# Minibinder designs against a Bacteroidota secretion system C-terminal sorting domain-containing protein

Target sequence: MHVFPNPASIAITINLQQHIPPQNTTLSIFSITGQLLLQQPLTNTKTEINISQLAKGIYILKLNSDDKVAVGRFVKE

Starting binder sequence: SALERLRAKTLRGLDVLTDKLPEDRRRKLFERVMAEIEVVRDDLVAGATPAQRALVDSLVNAIRATMRGLLREVEGGNTEVLHIN

All structures here are computed models, and every binding outcome is a prediction drawn from them rather than a measurement.

## 1. Glu73 to Met

Put simply, replacing the binder's Glu73 with Met is predicted to leave it holding the target about as tightly as before. In helix 3, Glu73 forms a salt bridge with the target's Lys62. Met gives up the charge and instead lies against Lys62 and the target's Val69, so nonpolar contact may roughly repay the lost ion pair. The starting binder remains the reference, the best design so far.

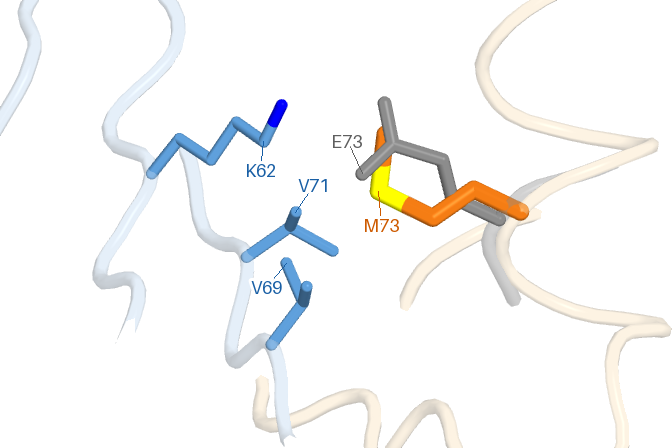
Glu73 to Met beside target Lys62, Val69 and Val71, with the old side chain gray, the new one orange and target residues blue. Throughout, dashed lines are the polar contacts of just the one model drawn; a bond that most other predictions lack is treated as absent in the text.

## 2. Leu14 to Ile and Ile84 to Arg

Changing Leu14 to Ile and Ile84 to Arg together is expected to weaken the complex greatly. In the reference, Leu14 in helix 1 rests against target Ile60 and Arg73, while Ile84 on the binder's strand meets target Val3, Asn6 and Arg73. The variant cannot be placed reliably on the target. Ile may fit the first site poorly, or Arg may bring unwelcome charge to the second, but the effects cannot be separated. Neither is kept.

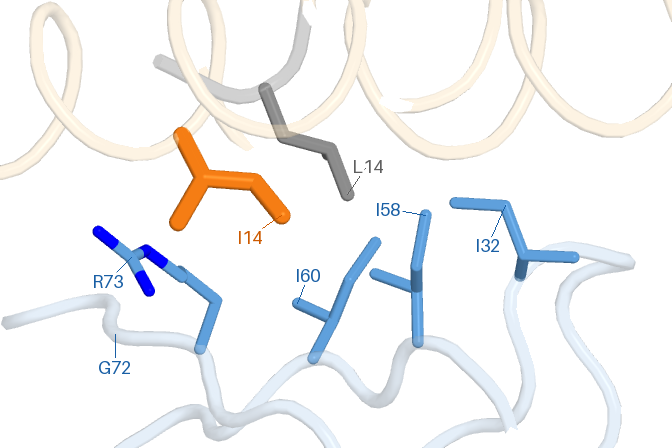
Leu14 to Ile, with target Ile32, Ile58, Ile60, Gly72 and Arg73.

## 3. Val39 to Pro and Gln52 to Glu

Introduced into this binder, Val39 to Pro and Gln52 to Glu are about neutral for predicted binding. Position 39 in helix 2 and position 52 in helix 3 make no lasting contact with the target before or after, which probably explains the tolerance, even though proline often disturbs helices. The reference stands.

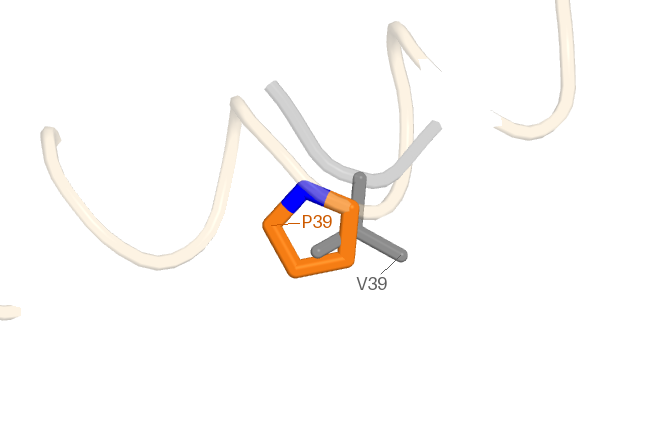
Val39 to Pro, with no target residue near enough to be drawn.

## 4. Leu14 to Trp

Relative to the reference, Leu14 to Trp weakens the modeled association. Trp keeps the contact with target Ile60, loses Arg73, and reaches target Ile32, touching it and hydrogen bonding to its backbone. Other contacts shift: binder Leu11 moves from Arg73 to Ile32, and binder Thr66 loses its own hydrogen bond to the Ile32 backbone. The large ring seems to gain its contacts by unsettling the existing fit, and Leu14 stays.

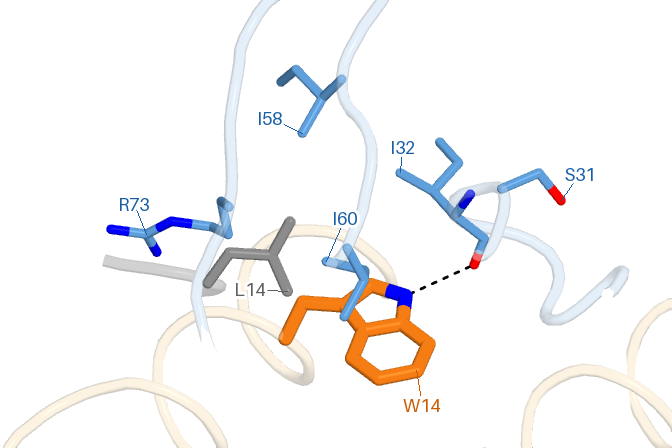
Leu14 to Trp, with target Ser31, Ile32, Ile58, Ile60 and Arg73.

## 5. Leu11 to Ile

With Leu11 replaced by Ile, the binder is predicted to stick about as well as before. This helix 1 residue still touches target Ile58 but no longer reaches Arg73. Farther away, backbone hydrogen bonds to target Val69 and Val71 are rearranged, with both gains and losses. Keeping a hydrophobic side chain against Ile58 may be enough here. The replacement is not carried forward.

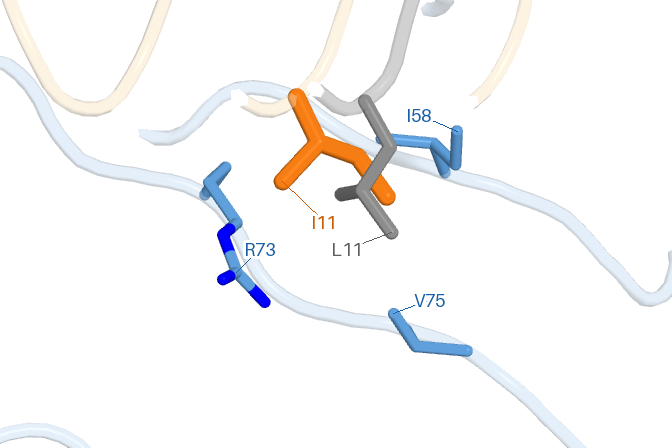
Leu11 to Ile, with target Ile58, Arg73 and Val75.

## 6. Thr10 to Phe and Ala62 to Lys

Thr10 to Phe combined with Ala62 to Lys is expected to leave the complex much weaker. In helix 1, Thr10 touches only target Ile32, whereas Phe also reaches Ile58 and Ile60. In helix 3, Lys sits against target Thr33 as Ala does, but binder Thr66 stops nestling against Ile32. Two larger side chains may crowd this target loop, although neither can be blamed individually. Both are dropped.

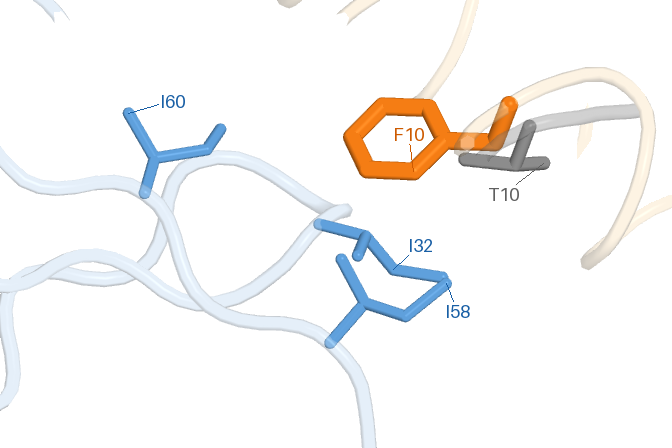
Thr10 to Phe, with target Ile32, Ile58 and Ile60.

## 7. Asn85 to Val

At the binder's C-terminus, Asn85 to Val is an essentially neutral change for predicted binding. Both residues pair backbone to backbone with target Val3, and Val adds a contact with target His2. Main-chain hydrogen bonding needs no particular side chain, which may be why the swap matters so little. The reference keeps Asn85.

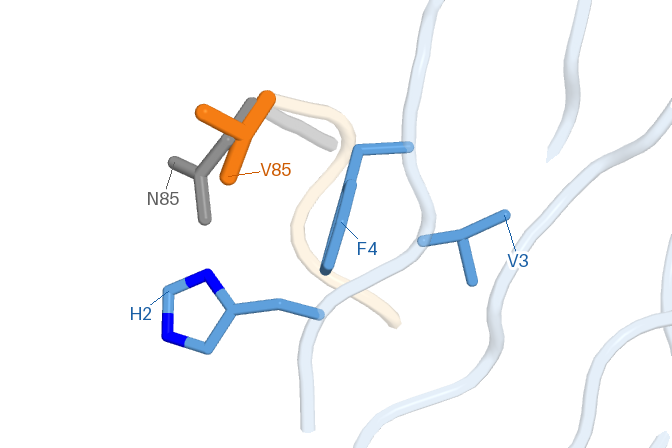
Asn85 to Val, with target His2, Val3 and Phe4.

## 8. Asp15 to Glu and Ala62 to Gly

Compared with the reference, Asp15 to Glu together with Ala62 to Gly strengthens the modeled association. Asp15 in helix 1 forms a salt bridge with target Arg73, whereas the longer Glu lies alongside that arginine. Binder Asp19 takes over the salt bridge and binder Thr18 adds a hydrogen bond to Arg73, while Leu11 loses touch with it. Binder Glu80 also gains a salt bridge with target Lys68.

Gly62, lacking the methyl group that Ala sets against target Thr33, only grazes Ile32 and Thr33. The richer polar network around Arg73 is a plausible source of the gain, but extra room at position 62 could also help. Both replacements enter the new reference.

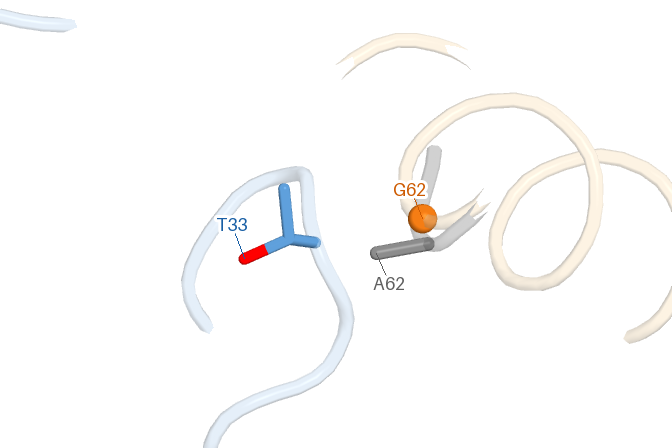
Ala62 to Gly, beside target Thr33.

## 9. Asp19 to Glu and Ile63 to Phe

Put simply, Asp19 to Glu plus Ile63 to Phe is predicted to make the binder stick far less tightly. In the loop after helix 1, Glu19 loses the salt bridge with target Arg73 and finds no steady partner, while binder Glu15 picks up the bridge. Phe63 in helix 3 touches target Ile32 just as Ile does. The rearrangement around Arg73 or the bulkier ring could be responsible, and neither replacement is retained.

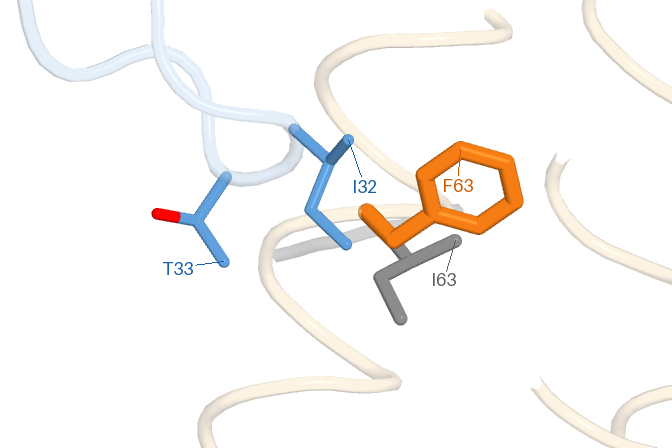
Ile63 to Phe, with target Ile32 and Thr33.

## 10. Asp19 to Glu and Pro22 to Phe

Pairing Asp19 to Glu with Pro22 to Phe is expected to weaken the complex severely. No dependable binding arrangement emerges. In the reference, Asp19 pairs with target Arg73, and Pro22 makes no steady target contact, though its rigidity may shape the binder's loop. Glu19 is shared with design 9, which casts suspicion on it without isolating it. The reference is unchanged.

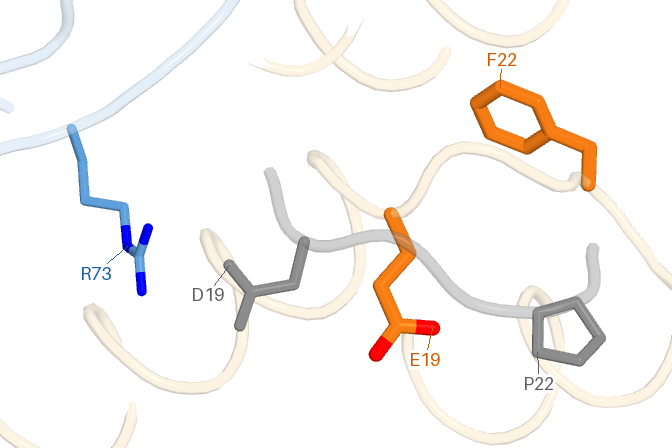
Asp19 to Glu and Pro22 to Phe, with target Arg73.

## 11. Glu73 to Leu

Introduced into this binder, Glu73 to Leu is a large improvement for predicted binding. Leu trades the salt bridge with target Lys62 for nonpolar contact with Lys62 and Val69, where lysine's hydrocarbon stem can serve as a hydrophobic surface. The nearby binder loop and strand also resettle: Asn78 loses its hydrogen bonds to target Asp67 and Val69, Thr79 moves from target Val71 to Lys68 and Val69, and Glu80 pairs with the Asp67 backbone.

Met reaches the same two target residues in design 1 without a gain, so hydrophobicity alone is an incomplete explanation. Leucine's branched shape may fit better, or the replacements from design 8 may change what this site can offer. This design becomes the reference.

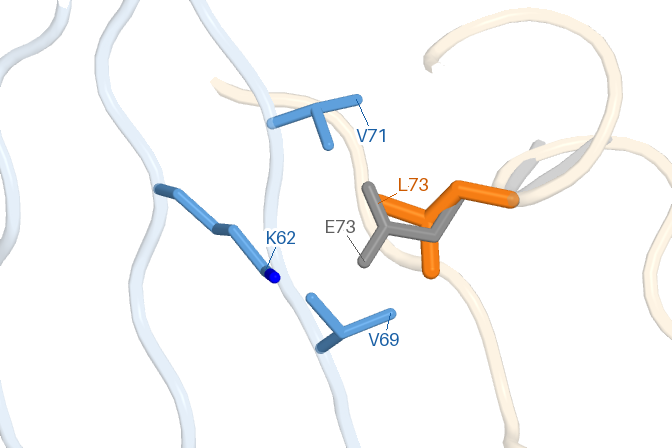
Glu73 to Leu, with target Lys62, Val69 and Val71.

## 12. Leu17 to Phe and Val74 to Met

Relative to the new reference, Leu17 to Phe with Val74 to Met sharply weakens the modeled association. Leu17 in helix 1 and Val74 in helix 3 each just brush target Val71, and the variant has no trustworthy placement on the target. Enlarging both may overfill that space or disturb the binder's own helix packing. Both are discarded.

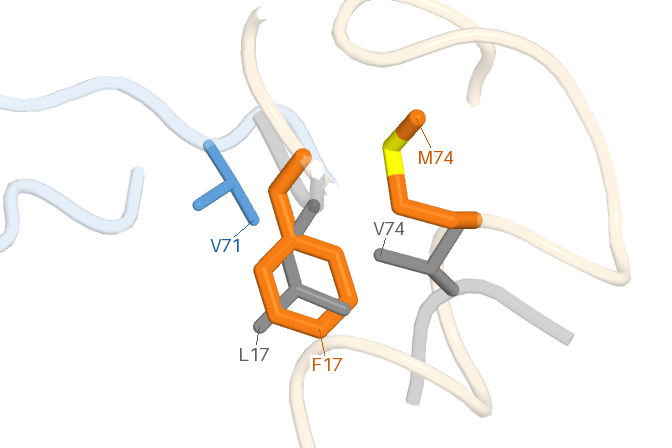
Leu17 to Phe and Val74 to Met, with target Val71.

## 13. Arg7 to His and Arg26 to Asp

With Arg7 replaced by His and Arg26 by Asp, the binder is predicted to hold the target much more loosely. Arg7 in helix 1 lightly touches target Ile58 and Val75, while His settles against Ile58. Position 26 in helix 2 has no steady target contact either way. Elsewhere, binder Thr66, Thr79 and Glu80 lose contacts with target Gly34, Lys68 and Asp67, respectively. Removing two positive charges might alter the binder's stability or electrostatics, but the local contacts do not explain so large a loss. Both arginines stay.

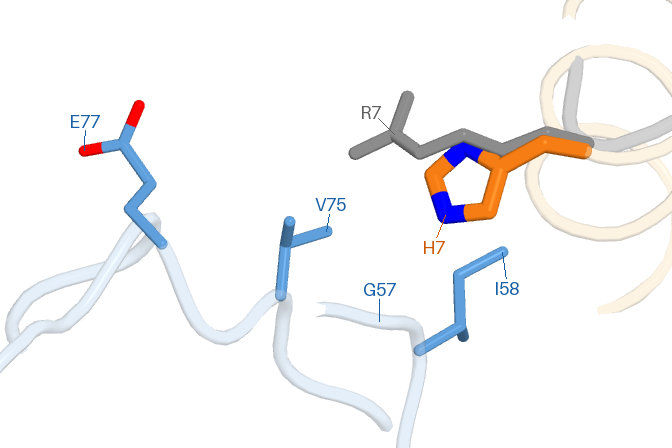
Arg7 to His, with target Gly57, Ile58, Val75 and Glu77.

## 14. Leu11 to Ile and Asp19 to Asn

Leu11 to Ile alongside Asp19 to Asn is expected to weaken the complex greatly. Ile11 keeps target Ile58 but loses Val75. Asn19, similar to Asp in size but uncharged, cannot form the salt bridge and only skims target Arg73. Binder Thr79 also loses target Lys68 and Val69. Because Ile11 is about neutral in design 5, the missing charge is the likelier cause, though that comparison uses an earlier reference. Neither replacement is kept.

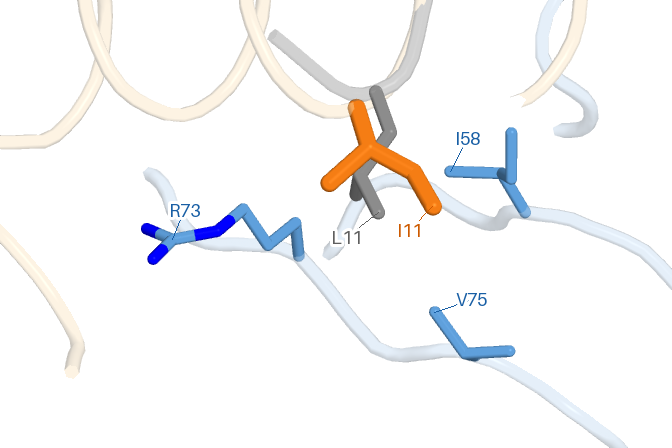
Leu11 to Ile, with target Ile58, Arg73 and Val75.

## 15. Arg7 to His

Introduced on its own, Arg7 to His is a setback for predicted binding. His makes only glancing contact with target Ile32 and Ile58, in place of arginine's light touch on Ile58 and Val75. As in design 13, binder Thr79 loses target Lys68 and Glu80 loses its backbone bond to Asp67, so position 7 may influence how the whole binder sits. The loss is smaller here, suggesting that Asp26 adds harm in that pair. Arg7 is retained.

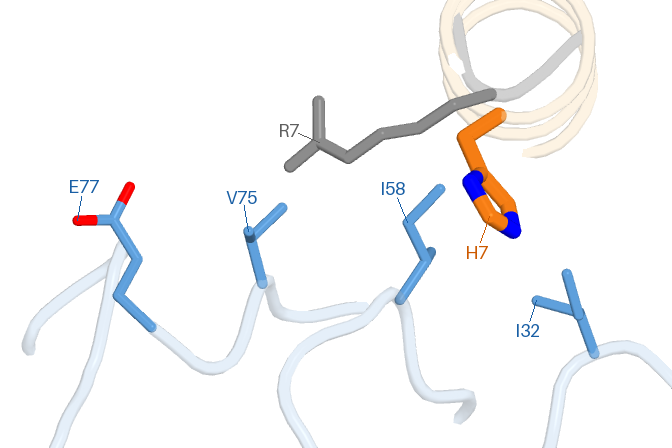
Arg7 to His, with target Ile32, Ile58, Val75 and Glu77.

## 16. Leu14 to His

Against the reference, Leu14 to His greatly weakens the modeled association. Leucine's contacts with target Ile60 and Arg73 give way to a complex too uncertain to interpret. A polar ring is probably a poor partner for Ile60. Since hydrophobic Trp also fares worse, this site seems to select for shape as well as nonpolar character. Leu14 stays.

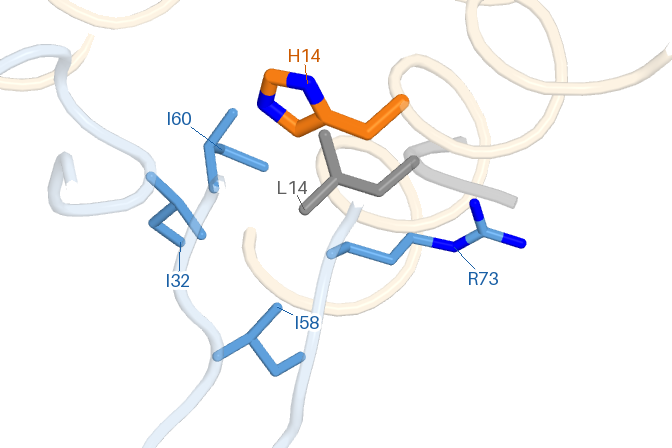
Leu14 to His, with target Ile32, Ile58, Ile60 and Arg73.

## The best design

Design 11 is the best overall, carrying Asp15 to Glu, Ala62 to Gly and Glu73 to Leu. It is predicted to bind far better than the starting binder, with a confidently modeled interface.

Final binder sequence: SALERLRAKTLRGLEVLTDKLPEDRRRKLFERVMAEIEVVRDDLVAGATPAQRALVDSLVNGIRATMRGLLRLVEGGNTEVLHIN

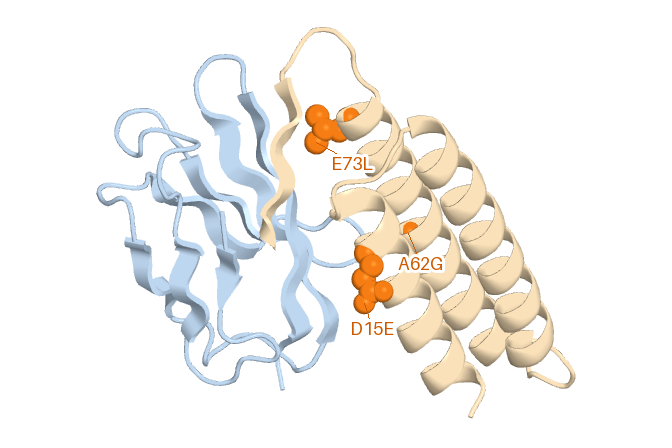
The whole final complex, with the target pale blue, the binder pale orange and side chains that differ from the start as orange spheres.

## What this target wants from a binder

The predictions favor medium-sized aliphatic side chains against the target's strands: binder Leu11 at Ile58 and Val75, Leu14 at Ile60, Leu70 also at Ile60, and Leu73 at Lys62 and Val69. Leu73 is the only gain traced to a single replacement. Around target Arg73, they favor binder Glu15, Thr18 and a short acidic residue at 19. Every design that replaces Asp19 fares far worse, though always with a second change.

In the best model, binder Thr10, Ile63 and Thr66 hold the target loop from Ile32 to Gly34, with Thr66 hydrogen bonding to its backbone and Gly62 leaving room. The binder's terminal strand pairs with the backbone of target Met1, Val3, Asp67, Val69 and Val71, while Leu82 and Ile84 supply hydrophobic contact. Positions 39, 52 and 85 appear tolerant of the replacements tried.

The predictions argue against Trp or His at binder position 14 and His at 7. Less certainly, because the evidence comes from paired replacements, they also disfavor added bulk near target Ile32, Thr33 and Val71, and Arg at binder position 84.